Designing a Minibinder for a DUF4878 Domain Protein

A methionine juts from a helix of the target, a greasy side chain among charged neighbours. The target is a DUF4878 domain-containing protein from Candidatus Adlerbacteria, and the binder is a 64-residue helical miniprotein.

Target sequence: MNDSLPEGERKLIFKRWEFWIGVLVLIIGTIFTRNYLEWVGDQAVVRMQNILAREEWQRMEAESGNLEAAYRADAYGGATPEETLRLFVEALEKEDFVLASKYFVVEKQEENLKELKLGSNQFFINAYHNGRLVPPSGVGSSGIYEIEVFPQNENTAFGVRLTKNPFTNKWKILEL

Starting binder: SMMLRMYIRYAAGLYLKVRAGGELTEEEKKLMKEMRDYVLKHPDDPEEMEIFFAFYNYLAFASA

Modelled complex:
């Protein structure tokens, strides 16, 4: 059987088998790589959540003593989440980044001022005016009000999370 | 840093979209490359950088 072929054709047949074995290895390698990267990515989601949880715990601990006076003194924000968002965007449009930063929760104002000055704001301003804003059906027991913002012609939203300052009853931006 | 944290959140959102069977737009692909270039140029907390690149590496692979 193996000697029924001319020498050149037998060599070509071996080359065809080596080619297909190579294709198979590439396919298996691609599947393994995809599965590995999915596993690493899924672990990264958990790690991100753990980091955020630790920081929230630390914030709550600091809040019990260090931030109460700052929260009581913070008069910025609207009576509704939508009003706070409007005031924030109006400040951005005027390039008053100090004012815009004051619509965030007190502990995030300094960091967000730095980010606002970096000039990434036009994407958000455009999404606010020209996109679709979908309010939540209610503010569950968590006290967080999340407005979903769909940029123009996009089916993927990003959330604007707001919470109420319990001392002033003004709404503050928690996350963009 | 806050910048890296923002990039991690955005990358996580894209990761979850593609894991669920979605596709990246050309604008999203361009933004991912710009964020990668920024993170490489501005070294930051190693754990956060690992988290960002875990998302980026999958997204780059899935879009190849």
């Amino acid at each position: 059987m193996n000697d029924s072929l001319p020498e050149g054709e037998r060599k070509l047949i071996f080359k065809r088998w080596e080619f297909w074995i190579g294709v198979l290895v590439l396919i298996i390698g691609t599947i393994f790589t995809r599965n590995y990267l999915e596993w690493v990515g899924d672990q990264a989601v958990v790690r991100m959540q753990n980091i955020l949880a630790r920081e929230e715990w630390q914030r709550m601990e600091a809040e019990s003593g260090n931030l109460e006076a700052a929260y009581r003194a913070d008069a910025y924000g609207g009576a509704t989440p939508e009003e706070t968002l409007r005031l924030f965007v109006e400040a951005l449009e005027k390039e008053d980044f100090v004012l815009a930063s004051k619509y965030f929760v007190v502990e995030k104002q300094e960091e967000n001022l730095k980010e606002l000055k970096l000039g990434s704001n036009q994407f958000f301003i455009n999404a606010y005016h020209n996109g679709r804003l979908v309010p939540p059906s209610g503010v569950g027991s968590s006290g967080i009000y999340e407005i979903e913002v769909f940029p123009q012609n996009e089916n993927t939203a990003f959330g604007v999370r707001l919470t109420k300052n319990p001392f002033t009853n003004k709404w503050k931006i928690l996350e963009l | 840093s806050m910048m890296l944290r923002m990039y991690i959140r955005y990358a996580a959102g894209l990761y979850l979209k593609v894991r669920a069977g979605g596709e990246l737009t050309e604008e999203e692909k361009k933004l991912m490359k710009e964020m990668r270039d920024y993170v490489l140029k501005h070294p930051d907390d190693p754990e956060e950088m690992e988290i960002f690149f875990a998302f980026y590496n999958y997204l780059a692979f899935a879009s190849a």

All structures here are computer models, and all binding effects are predicted from them, not measured. Each step edits the baseline, the best design so far. Target residues are marked as such, and all others belong to the binder.

1. Is K17F with F55G positive, negative or null for predicted affinity? Strongly negative, most likely. Lys17 on helix 1 only grazes target Thr156, while Phe55 on helix 3 rests against target Ala44 and Val45. The variant has no reliable pose. Glycine removes a hydrophobic ring and may loosen the helix, though the two edits are not tested separately.

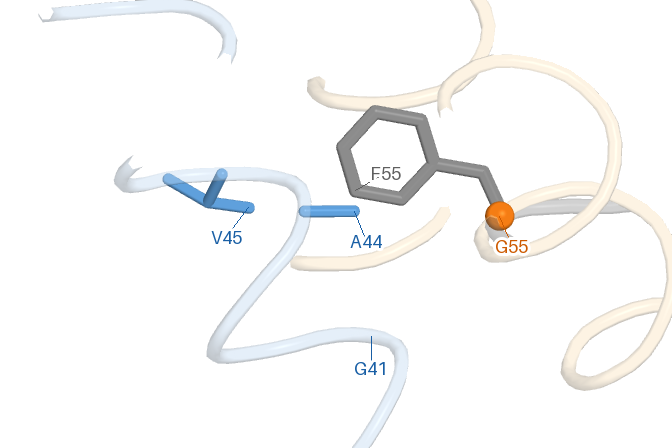
F55G near target Gly41, Ala44 and Val45, with the old side chain gray, the new orange and target residues blue. Each close-up shows one of several predicted models, with close polar atoms joined by dashes; the discussion ignores those that don't recur across predictions.

2. Assume E47P and I51V are introduced. Is binding predicted to drop? Yes, it is. On helix 3, proline gives up a salt bridge to target Arg47 and packing against target Ile51. The shorter valine still reaches target Arg47 but misses target Met48, and the binder shifts.

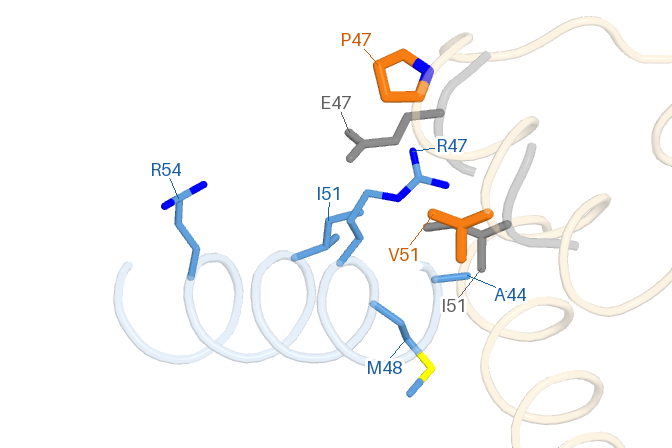
I51V and E47P beside target Arg47, Met48 and Ile51.

3. If you try R5K with Y58K, what outcome for binding would you anticipate? A predicted decline. Lys5 on helix 1 keeps the salt bridge to target Glu55, and Lys58 on helix 3 adds one to target Glu38. However, the pose moves and Ala54 leaves target Val40, so the extra charge pair may not repay the altered packing.

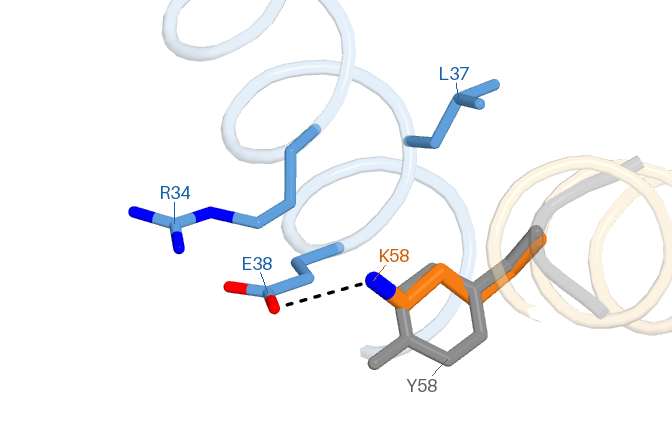
Y58K beside target Arg34, Leu37 and Glu38.

4. How would you rate R19N with E27A for predicted affinity? Negative, most likely. Arg19 on helix 1 pairs with target Glu38 and Asp42, and neutral asparagine forfeits both salt bridges. That probably outweighs removing a like charge on helix 2 from beside target Glu154.

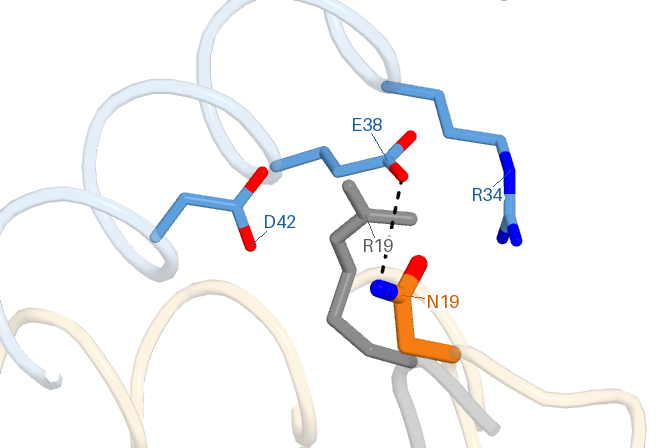
R19N beside target Glu38 and Asp42.

5. Suppose L16W and Y58R go in. Is binding predicted to drop? No, it should stay about level, and the baseline stands. Trp16 on helix 1 makes fuller contact with target Val45, and Arg58 adds a salt bridge to target Glu38. The binder shifts and Ala12 leaves target Met48, perhaps cancelling those gains.

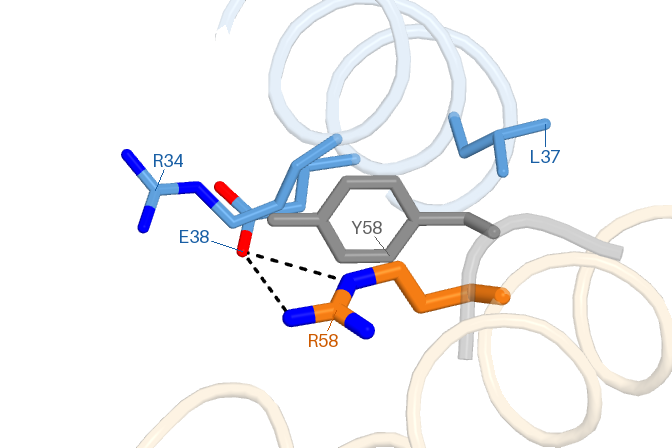
Y58R beside target Arg34, Leu37 and Glu38.

6. What would you anticipate from L16M with E47K? A decline in predicted binding. Position 16 loses its faint contact with target Val45. The likelier cause is the charge reversal at position 47, which ends the salt bridge to target Arg47.

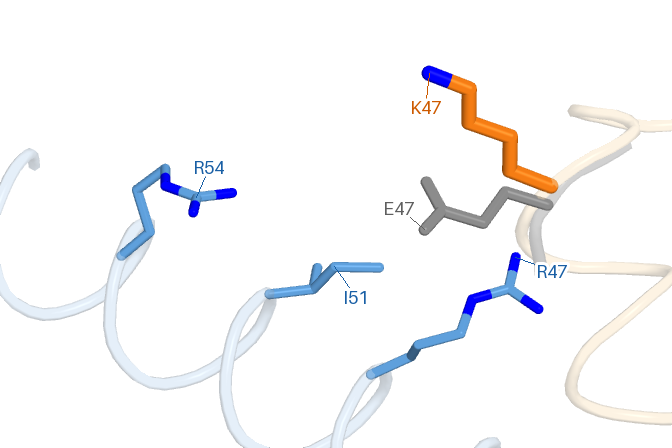
E47K beside target Arg47, Ile51 and Arg54.

7. Does R5K with R19H rate as positive, negative or null for modelled affinity? Negative, most likely. Lys5 again pairs with target Glu55, and the pose again moves. His19, shorter and mostly uncharged, offers a hydrogen bond to target Glu38 in place of arginine's salt bridges.

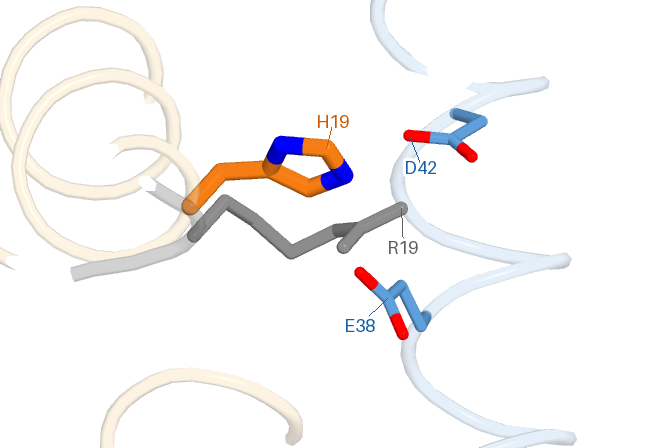
R19H beside target Glu38 and Asp42.

8. Assume Y15A and R19K are introduced. Is binding predicted to drop? Yes, steeply, and the binder cannot be placed with confidence. In the baseline, Tyr15 on helix 1 lies over target Gly41 and Val45 and hydrogen-bonds to target Asp42 and the nearby backbone. Alanine lacks both ring and hydroxyl, while Lys19 at least keeps its charge, so Y15A is the likelier cause.

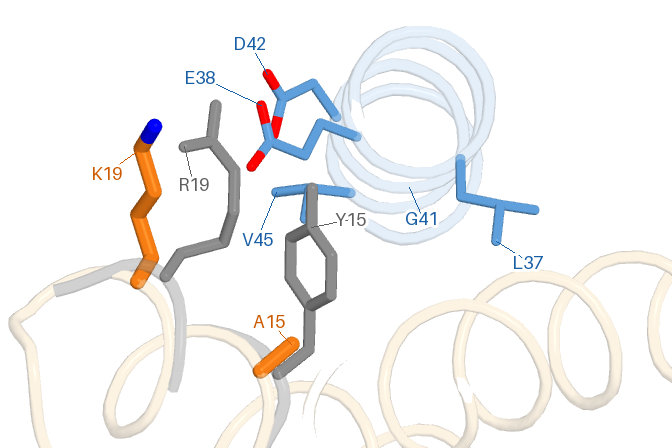
R19K and Y15A laid onto the earlier pose, near target Glu38, Gly41 and Asp42.

9. If you try Y15H with A54V, what would you expect? A large predicted decline, with no dependable pose. Histidine may fall short of tyrosine's hydrogen-bond partners, and valine may crowd the spot where Ala54 on helix 3 meets target Val40.

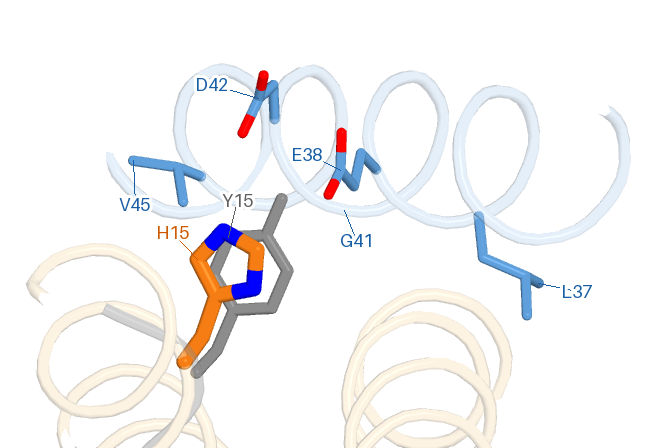
Y15H laid onto the earlier pose, near target Glu38, Gly41 and Asp42.

10. Is I8V with K17R positive, negative or null for predicted affinity? Positive, most likely, and both helix 1 edits join the baseline. Val8 touches target Met48 as isoleucine did, and Arg17 has no steady partner. Arg5 gains contact with that methionine while Ala12 loses it. These contacts do not explain the gain.

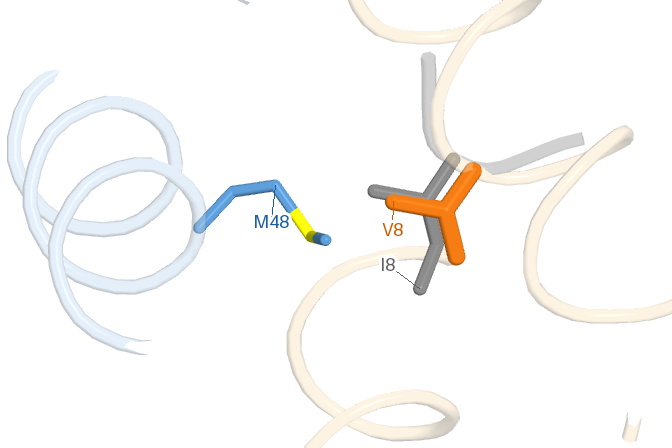
I8V beside target Met48.

11. Suppose R5A and R9E go into helix 1. Is binding predicted to drop? Yes, a drop is predicted. Ala5 loses the packing against target Met48 and the salt bridge to target Glu55. Glu9 loses arginine's contact with target Ser141, and the binder shifts.

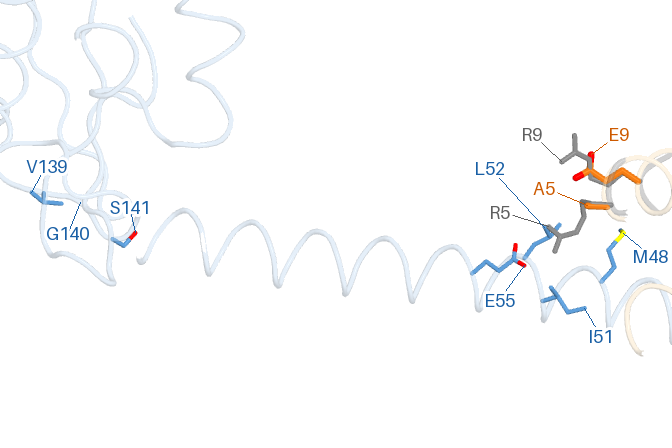
R5A and R9E near target Met48, Glu55 and Ser141.

12. What outcome would you anticipate from R5W with E50R? Weaker predicted binding. Trp5 spreads over target Met48, Ile51 and Leu52 but cannot form a salt bridge with target Glu55. On helix 3, Arg50 puts a like charge beside target Arg47, formerly the glutamate's partner. Hydrophobic contact apparently fails to cover these losses.

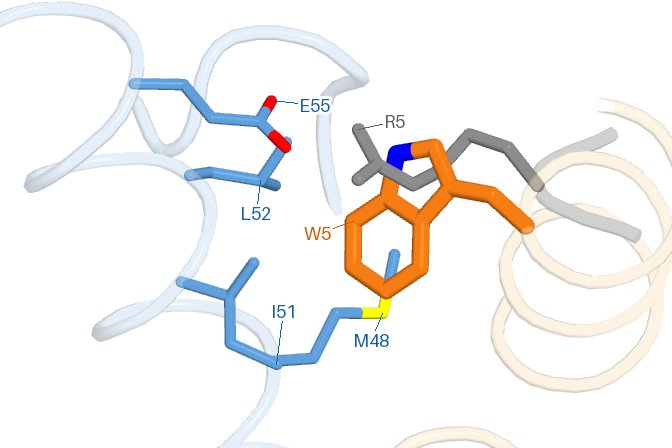
R5W beside target Met48, Ile51, Leu52 and Glu55.

13. How would you rate M3Y with G13R for computed affinity? Positive, most likely, and both are carried forward. Neither helix 1 position has a steady partner beforehand. Tyr3 now lies against target Glu115 and Ser120 and hydrogen-bonds to target Asn121. Arg13 forms salt bridges with target Glu146 and Glu148, an acidic pair on a strand. Either edit could supply the gain.

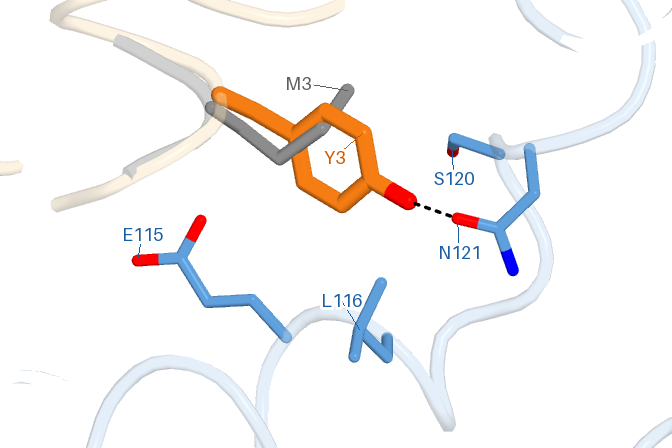
M3Y near target Glu115, Ser120 and Asn121, with the old binder laid onto the new pose.

14. Assume E27G and L31M enter helix 2. Is binding predicted to drop? No, it is predicted to rise, and both join the baseline. Glycine removes a negative charge beside target Glu154, which now hydrogen-bonds to Thr25 instead of Tyr10. Met31 keeps contact with target Phe123 but loses target Phe158. Reduced repulsion is a plausible reason, though neither edit is tested alone.

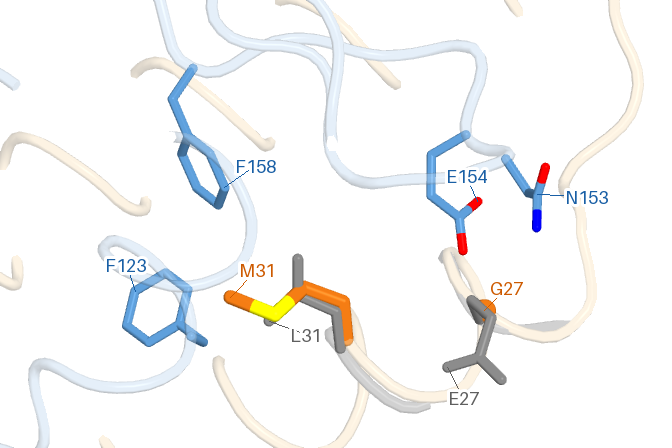
L31M and E27G near target Phe123, Glu154 and Phe158.

15. If you try R5S with R17I, what would you anticipate? A large decline in predicted binding. In this baseline, Arg5 lies along target Met48 and Leu52 and forms salt bridges with target Glu55 and Glu175. Serine keeps none of this. Ile17 touches target Thr156 but loses arginine's hydrogen bond to it.

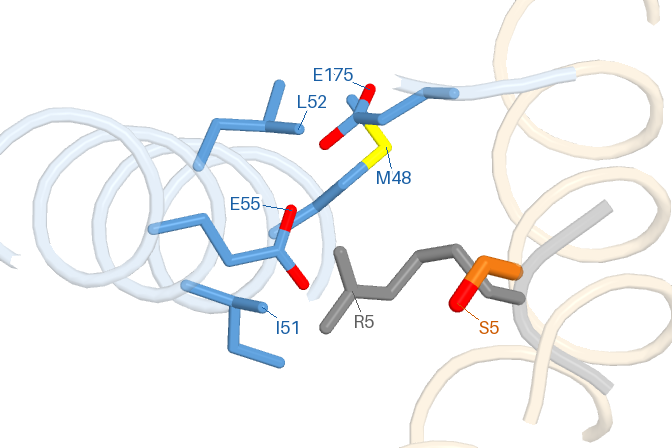
R5S near target Met48, Leu52, Glu55 and Glu175.

16. Is R13Q with T25V positive, negative or null for predicted affinity? Negative, most likely. Gln13 trades the salt bridges to target Glu146 and Glu148 for a hydrogen bond to the backbone of target Ala157. Val25, in a loop, lacks threonine's hydroxyl and loses the bond to target Glu154.

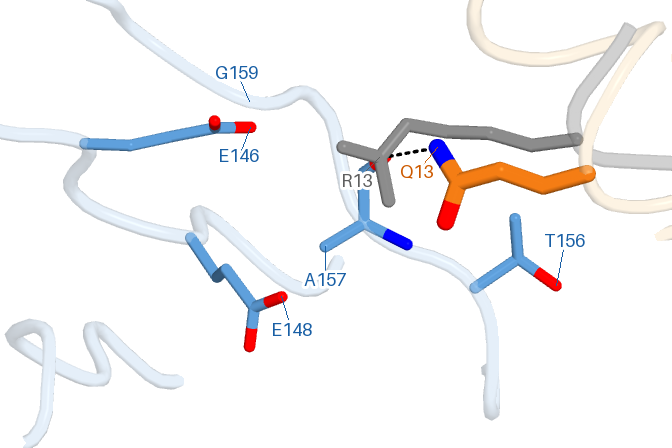
R13Q near target Glu146, Glu148 and Ala157.

17. Suppose R13N and E28I are introduced. Is binding predicted to drop? Yes, it is. Asn13 makes the same trade as glutamine, suggesting that charge matters here. On helix 2, Ile28 removes a like charge near target Glu154 but sacrifices hydrogen bonds to target Asn155 and Thr156.

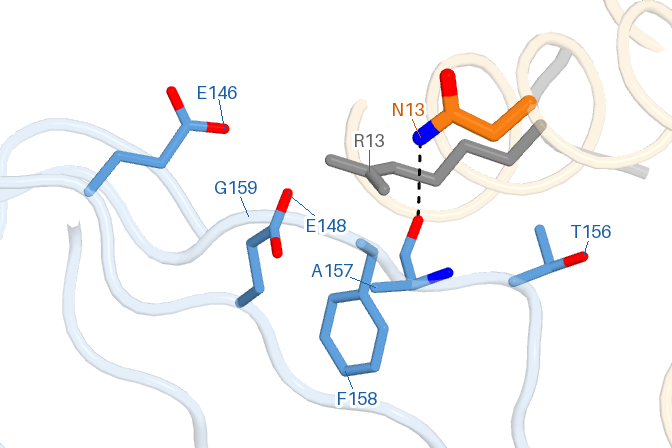
R13N near target Glu146, Glu148 and Ala157.

The best design comes from step 14 and carries M3Y, I8V, G13R, K17R, E27G and L31M. Its interface is confidently modelled, and its predicted binding is far better than the starting binder's.

Final binder: SMYLRMYVRYAARLYLRVRAGGELTEGEKKMMKEMRDYVLKHPDDPEEMEIFFAFYNYLAFASA

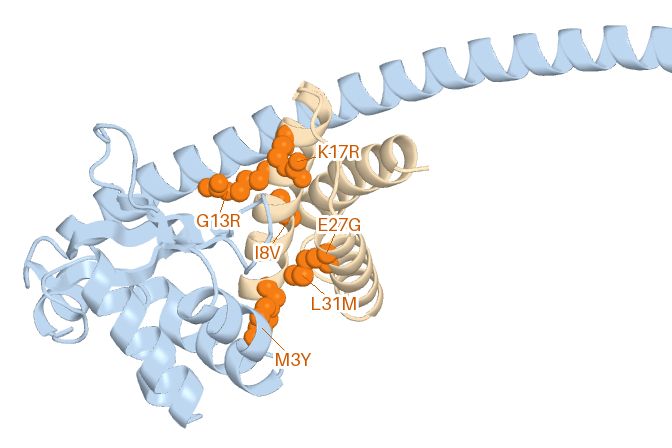
The final complex, with the target pale blue, the binder pale orange and side chains that differ from the start as orange spheres.

The predictions favor long, positive side chains on helix 1 facing the target's acids: Arg5 at target Glu55 and Glu175, Arg9 at target Glu146 and Glu175, Arg13 at target Glu146 and Glu148, and Arg19 at target Glu38 and Asp42. On helix 3 they favor the acids Glu47 and Glu50 opposite target Arg47. They also favor the rings of Tyr15 and Phe55 over the small target residues Gly41, Ala44 and Val45, hydrophobic contact around target Met48, and hydrogen bonds from Tyr3, Thr25 and Glu28.

The predictions argue against shrinking those rings, neutralizing or reversing paired charges, and perhaps keeping an acid at binder position 27. Because every step pairs two edits, each position's share remains an inference.